# Shaping a nanobody against V-type ATP synthase subunit F

The target was subunit F of the V-type ATP synthase from the archaeon Desulfurococcus. Its binding site combined a largely nonpolar helical surface with a neighboring strand and nearby loops.

Target sequence: MRKGRVLVIGDEYLALIGAAGGAHSIVYHNCGETTGKLREVASDYAVLITYKDILSECREILSLIDEEKTLIVELEKPREVSEARVREYYTEIARRYLGMEIPV

Starting nanobody: EVQLLESGGGEVQPGGSLRLSCAASGFTFSSYFMSWYRQAPGKQREWVSVISYSGYSFYAESVKGRFTISRDNAKNTLYLQMSSLRAEDTAVYYCVRAGGGALLGSGGEDGYWGQGTLVTVKP

Structure prediction before any mutation:
Amino acid sequence: MRKGRVLVIGDEYLALIGAAGGAHSIVYHNCGETTGKLREVASDYAVLITYKDILSECREILSLIDEEKTLIVELEKPREVSEARVREYYTEIARRYLGMEIPV
Amino acid sequence: EVQLLESGGGEVQPGGSLRLSCAASGFTFSSYFMSWYRQAPGKQREWVSVISYSGYSFYAESVKGRFTISRDNAKNTLYLQMSSLRAEDTAVYYCVRAGGGALLGSGGEDGYWGQGTLVTVKP
């Protein structure tokens, strides 16, 4: 199932990482806009990568995917301690879930 | 409708530089992530770089430190500055916009692709 399509819903930076890794990506601004985009894409996903905050604000996302067939990865948005630590966080996500290294 | 027109390709010696441009029309350029892909003769298409609408960028490891992606949203133009070119950089370079209903994506099979511009780095 991990070889199926990947969906990323996040801030601009997470969405960019998803796009670089070949995932379908959505930058989250609000629930209505995001669910509208999901209906347009009309695809089955093996993995959804998103932030816990986003799912708390927009549970409707879960109704638009098949929770029984889709692995949901809920990330904590990193607290900005330094730019270097933020880059490390996203580098690990890209390596672990998208099979890629992110240049500094 | 959606049109992407690459330019700036040509022949260059190893170690040389080229700047590719992609003129975009038929969509709201500033609302999309944009990518460069390349395809060497007999090889599969290879992702090179992507840039967000605010200017964040990522690069394939093979080009990191040598290529710089940039965009000018006022001119609806995407750029790829290539330096320290090597023979293995020889390819047709494509400007790509994400396809489908999502505004963002890799631009792979369901993206919109330009016609490409040939870069030849002499051996």

On the target, the helical surface carried the acidic E12 and the nonpolar A15, L16, I17, A19 and A20, while the strand included H24 through V27. Residues are numbered sequentially along each chain, without an antibody numbering scheme.

All structures and effects on binding described here came from computation rather than experiment. Each mutant was made from, and compared with, the best design so far, called the baseline.

## 1. F58V

The CDR2 replacement F58V was predicted to be advantageous. The phenylalanine had lain against target residues Y13, L16, I17, A20 and I102, whereas valine reached only L16 and A20. Lost contacts do not explain a gain, although the smaller side chain may have fitted more comfortably against the helix. This mutant became the baseline.

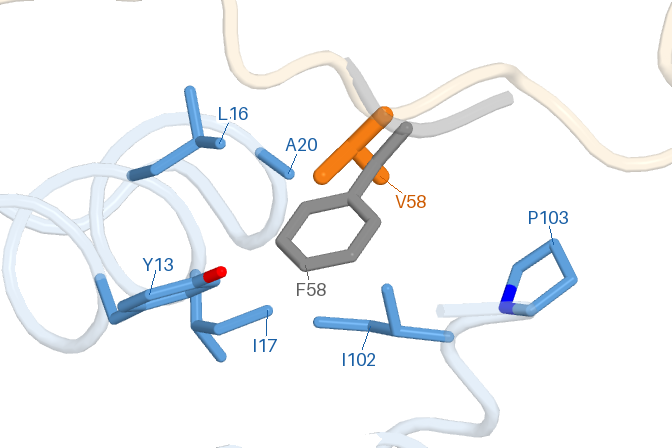
F58V, with the old side chain in gray, the new one in orange, and target residues Y13, L16, I17, A20, I102 and P103 in blue. In every panel, a dashed line is a polar contact in that particular model; only those that persist from model to model count as bonds in the text.

## 2. F33L

With F33L in CDR1, the nanobody was far less likely to bind, by the model. F33 had covered target E12, A15, L16 and V27, bridging helix and strand, and the mutant could not be placed reliably. Leucine is also hydrophobic, so the ring's breadth or flat shape probably mattered.

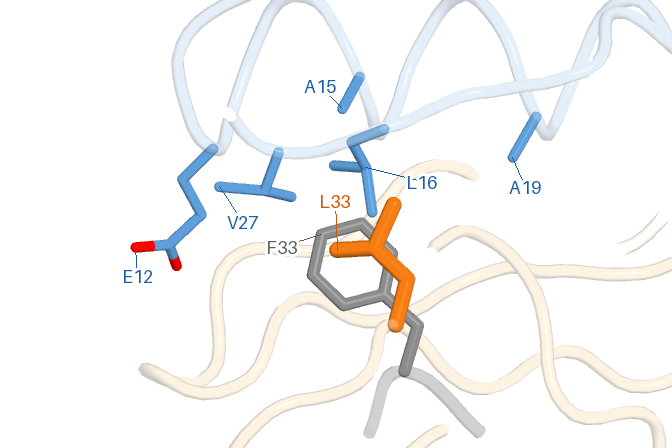
F33L beside target E12, A15, L16, A19 and V27.

## 3. S54E, G100S, A102G and D110G

Combining S54E in CDR2 with G100S, A102G and D110G in CDR3 was predicted to destabilize the complex greatly. Binder S54 had hydrogen-bonded to target E12, and binder D110 to target H24; the other two positions only grazed the target. No dependable structure emerged. A glutamate beside E12 could cause charge repulsion, but its effect was not isolated.

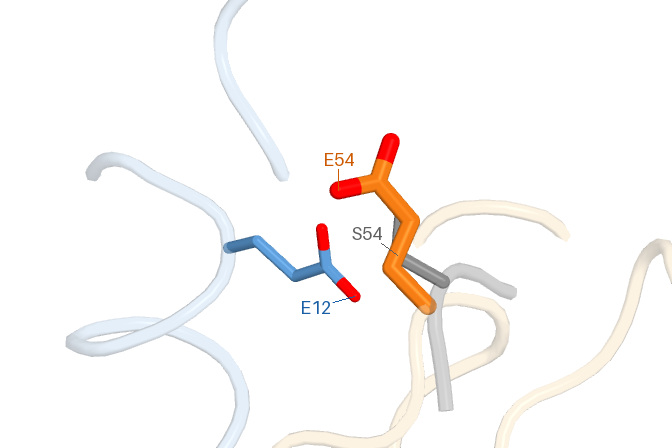
S54E next to target E12.

## 4. V50K

V50K, in CDR2, was predicted to be tolerated, with no clear gain. Lysine kept the valine's contacts with target L16 and A20 and added A19, plausibly through its hydrocarbon stem. Elsewhere, binder S52 gained contact with target L16, but binder V58 lost target A20, and binder D110 lost its hydrogen bond to target H24. These changes may have offset one another, and the baseline kept V50.

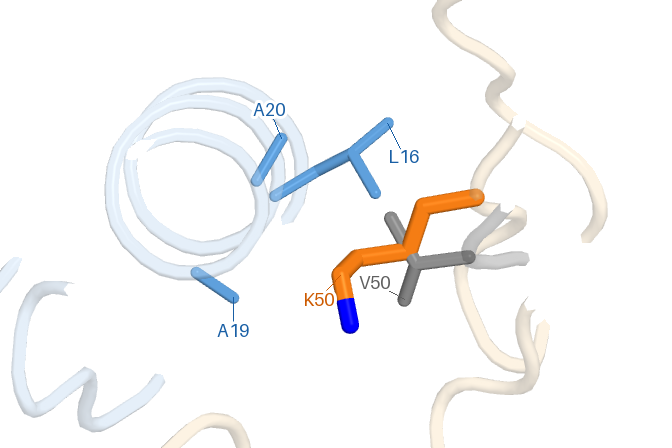
V50K with target L16, A19 and A20.

## 5. V50F

At the same position, V50F was predicted to be severely damaging. The valine's packing on target L16 and A20 gave way to an uncertain binding arrangement. Since the long, flexible lysine had been accommodated, the difficulty was probably the ring's rigid width.

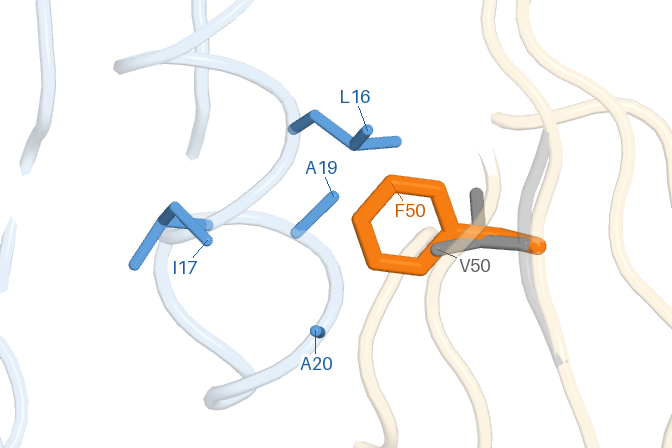
V50F overlaid on the baseline pose, near target L16, I17, A19 and A20.

## 6. F33L, S54I, V58M and S106P

A mutant carrying F33L, S54I, V58M and S106P, spread over all three CDRs, was much less likely to bind, by the model. It altered the side chains facing target E12, L16 and A20 and yielded no reliable complex. F33L had been very harmful alone and may have sufficed here.

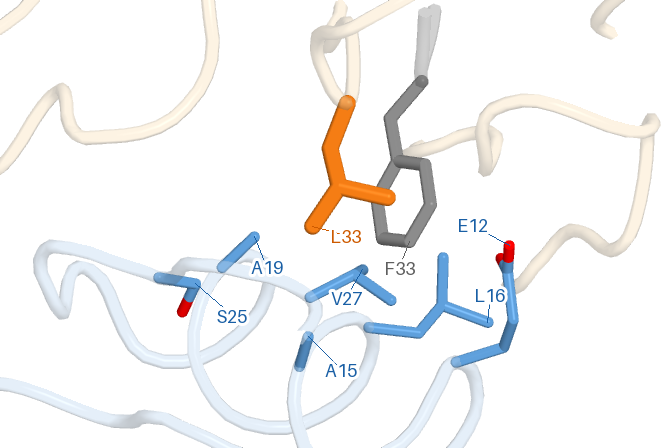
F33L among target E12, A15, L16, A19, S25 and V27.

## 7. S54F

The single CDR2 replacement S54F was predicted to destabilize the complex sharply. S54 had made both backbone and side-chain hydrogen bonds with target E12, and the mutant's position on the target was unresolved. Phenylalanine removes the hydroxyl and adds nonpolar bulk beside a carboxylate, either of which could explain the loss.

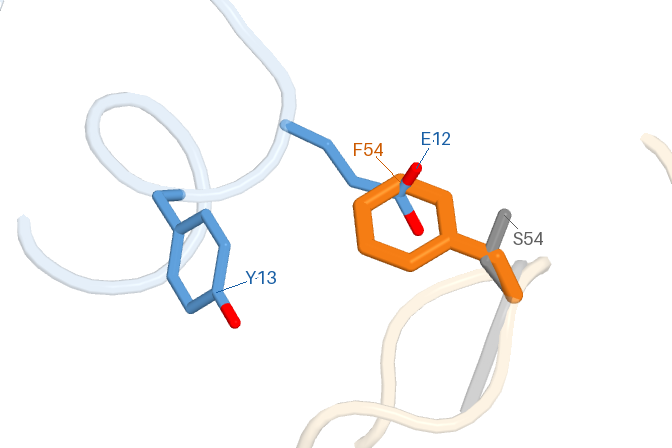
S54F superimposed on the baseline pose, with target E12 and Y13.

## 8. L104Y

L104Y in CDR3 left the nanobody about as likely to bind, by the model. Leucine had rested on target A19 in the helix. Tyrosine instead met target V27 and K37, and its backbone hydrogen-bonded to that of target S25. The loop apparently traded one set of contacts for another of similar worth, and the replacement was not kept.

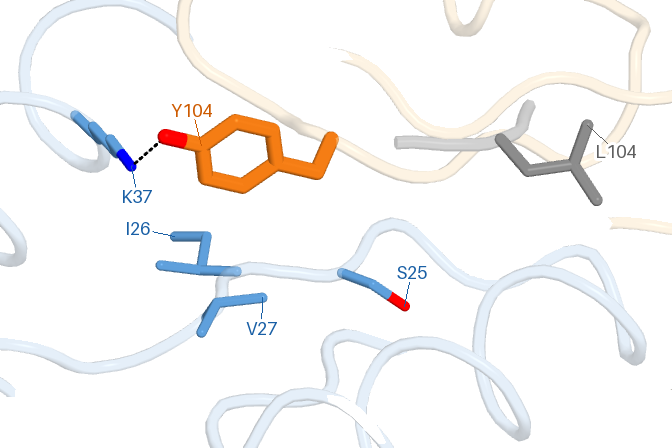
L104Y near target S25, I26, V27 and K37, with the old binder laid onto the new pose.

## 9. I51M, Y56K, V58F and G101W

Together, I51M, Y56K and V58F in CDR2 and G101W in CDR3 were predicted to be damaging. Binder K56 kept the tyrosine's contacts with target E12 and Y13 and added a salt bridge to E12. The restored F58 spread over target Y13, L16, I17, R87 and I102, W101 leaned on target K37, and position 51 stayed marginal.

The added contacts do not explain the decline. Reversing F58V may have contributed.

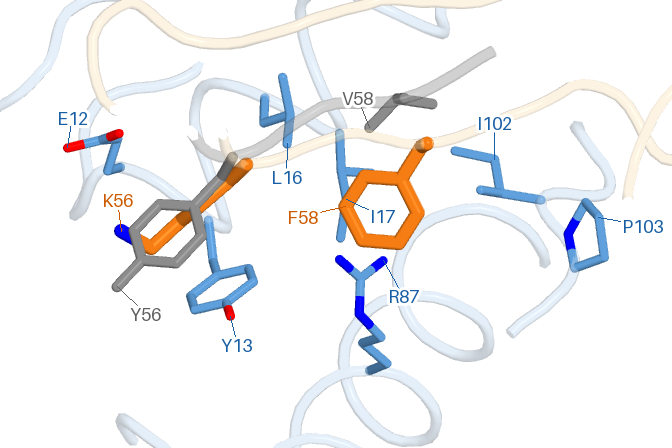
V58F and Y56K with target residues including E12, Y13, L16, I17, R87 and I102.

## 10. S52N

S52N, in CDR2, was predicted to be highly damaging. The serine had sat against target E12 and hydrogen-bonded to it, and the mutant gave no trustworthy arrangement. Asparagine can also donate hydrogen bonds, which suggests that serine's short reach and geometry mattered more than polarity alone.

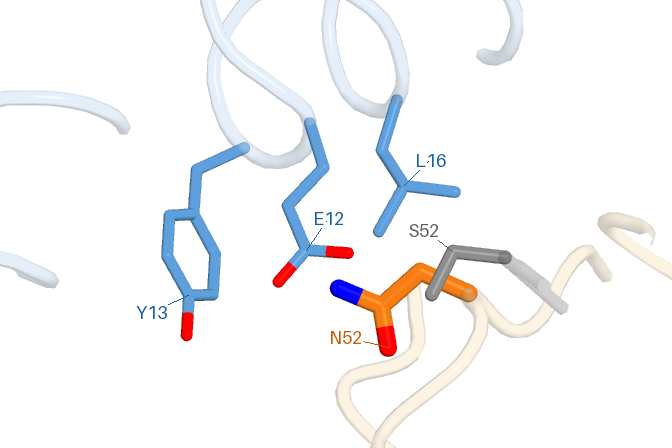
S52N beside target E12, Y13 and L16.

## 11. Y53V, S54N, L103P and L104I

Strong destabilization was predicted for Y53V and S54N in CDR2 combined with L103P and L104I in CDR3. Binder Y53 had touched target E12 and V27 and hydrogen-bonded to target H29, while binder L103 had paired its backbone with target S25. The new contacts could not be established. Proline lacks a backbone NH and might have disrupted that pairing, but the CDR2 changes were also plausible causes.

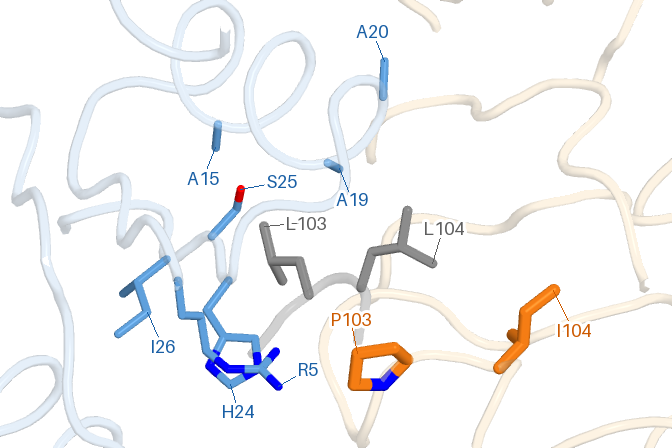
L104I and L103P laid onto the baseline pose, near target residues including A19, H24, S25 and I26.

## 12. Y53F, S54L, G101P and S106L

Binding became far less likely, by the model, with Y53F and S54L in CDR2 plus G101P and S106L in CDR3. The CDR2 replacements removed hydroxyls from residues that had hydrogen-bonded to target H29 and E12, while proline may have constrained CDR3. Without a credible structure, these effects could not be separated.

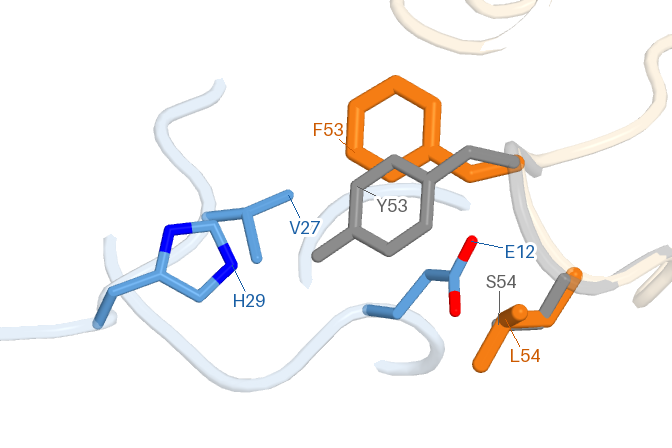
Y53F and S54L with target E12, V27 and H29.

## 13. S52N, S54L, G101P and A102H

The set S52N, S54L, G101P and A102H was predicted to destabilize the complex severely. Both CDR2 serines that had held target E12 were replaced, along with CDR3 residues that had only brushed the target. The binding mode was left uncertain. Given its effect alone, S52N could have been enough.

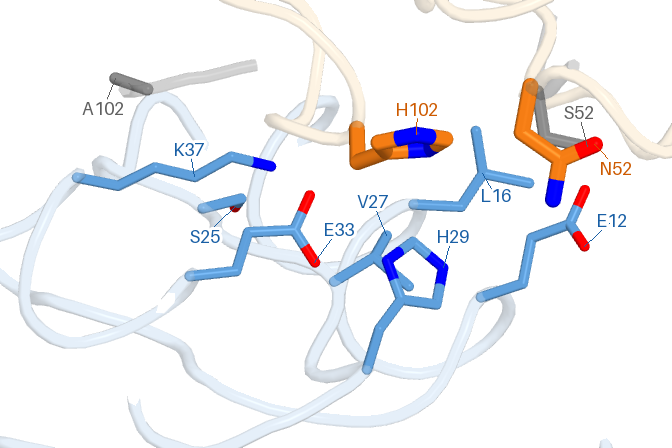
A102H and S52N overlaid on the baseline pose, with target residues including E12, L16, S25 and V27.

## 14. F33G, I51Y, V58Y and A102S

F33G in CDR1, I51Y and V58Y in CDR2, and A102S in CDR3 were jointly predicted to be very damaging. Glycine removed the ring that had spanned the target's helix and strand, and Y58 put bulk where valine had met target L16 and A20. Either could have hurt, but no reliable placement was available to show how.

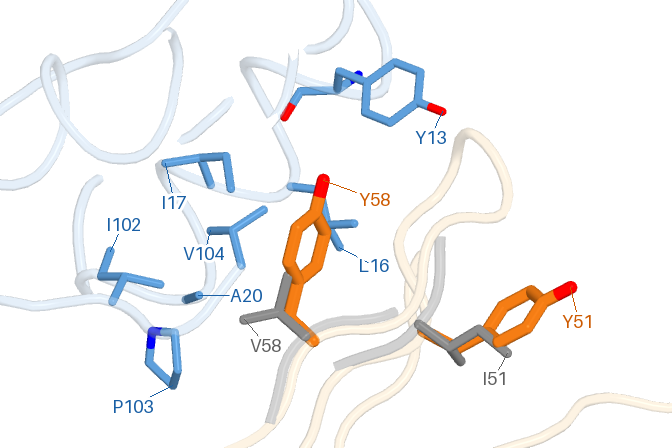
V58Y and I51Y superimposed on the baseline pose, near target residues including Y13, L16, I17 and A20.

## 15. S54D, G100A, A102S and G105I

With S54D in CDR2 and G100A, A102S and G105I in CDR3, the mutant was much less likely to bind, by the model. The original CDR3 residues had made only glancing contact, and the mutant had no well-defined pose. Aspartate may have repelled target E12 where serine had bonded to it, although the loss of flexible glycines could also have mattered.

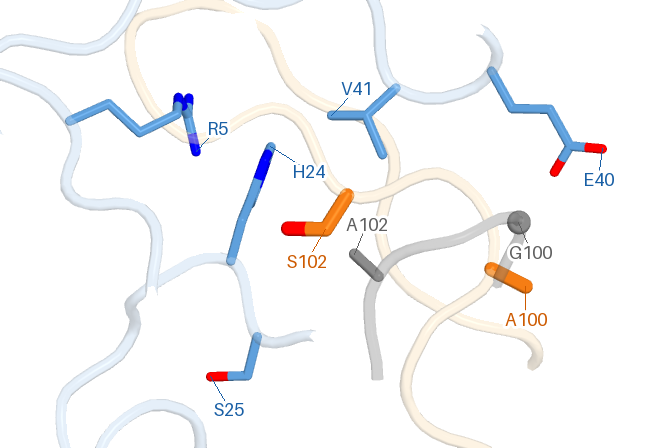
A102S and G100A laid onto the baseline pose, with target R5, H24, S25, E40 and V41.

## 16. S106L

The CDR3 replacement S106L was predicted to destabilize the complex. Serine had skimmed target R5 and G22, whereas leucine settled on target A19 and A20. That nonpolar pairing looked chemically suitable, so the contacts did not explain the result. The baseline kept S106.

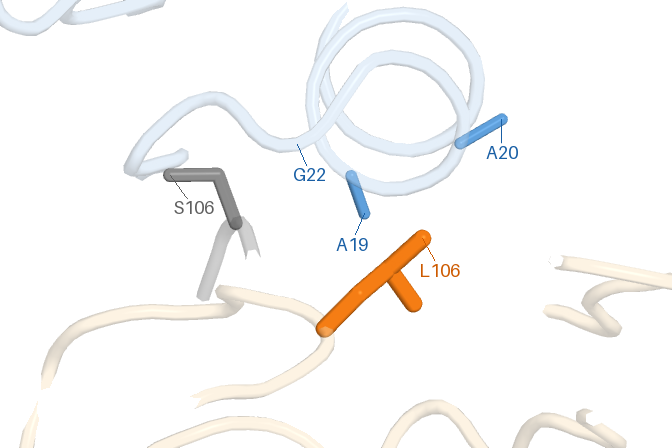
S106L near target A19, A20 and G22, with the old binder laid onto the new pose.

## 17. A102G, L104I, G105F and S106L

Changing CDR3 with A102G, L104I, G105F and S106L was predicted to stabilize the complex greatly, and this mutant became the baseline. Binder position 104 left target A19 to lie against target S25 and pair with its backbone, while L106 covered target A19 and A20. F105 packed against target H24, which glycine had scarcely reached, and G102 remained peripheral.

Elsewhere, binder Y53 gained a backbone hydrogen bond to target E12, binder V50 lost target A20, and binder D110 lost its bond to target H24. Because S106L alone had been unfavorable, the gain probably depended on its neighbors, but no single replacement could be credited.

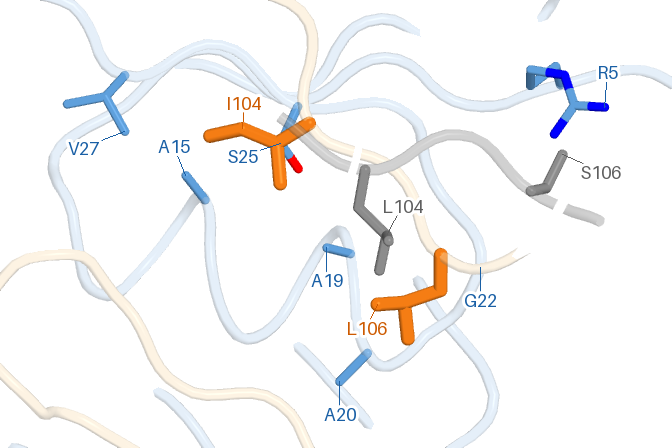
L104I and S106L with target residues including A19, A20, S25 and V27.

## The resulting design

The best design overall was mutant 17, which carried F58V, A102G, L104I, G105F and S106L. By the model, it was far more likely to bind than the starting nanobody, and its interface was predicted with confidence.

Final sequence: EVQLLESGGGEVQPGGSLRLSCAASGFTFSSYFMSWYRQAPGKQREWVSVISYSGYSVYAESVKGRFTISRDNAKNTLYLQMSSLRAEDTAVYYCVRAGGGGLIFLGGEDGYWGQGTLVTVKP

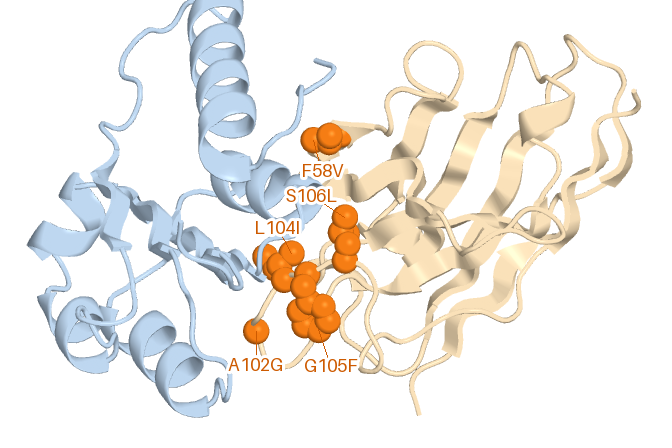
The final complex, with the target in pale blue, the binder in pale orange and the side chains that differ from the start as orange spheres.

## What this target wants from a binder

Around target E12, the predictions favored small hydrogen-bonding side chains, binder S52 and S54, with Y53 alongside. Across the helix, they favored an aromatic ring at binder position 33 and compact valines at 50 and 58, although lysine was tolerated at 50.

In CDR3, they favored a hydrophobic stretch following G102, taken as a whole. L103 lay on target H24, I26 and V41, I104 paired with the backbone of target S25, F105 met target H24, and L106 covered target A19 and A20.

The predictions argued against shrinking binder F33, placing phenylalanine at 50 or 58, lengthening S52 to asparagine, or introducing S106L alone. Every mutant that replaced S54 also fared far worse, although only S54F isolated that position. Additional contacts were not, by themselves, a dependable guide to better predicted binding.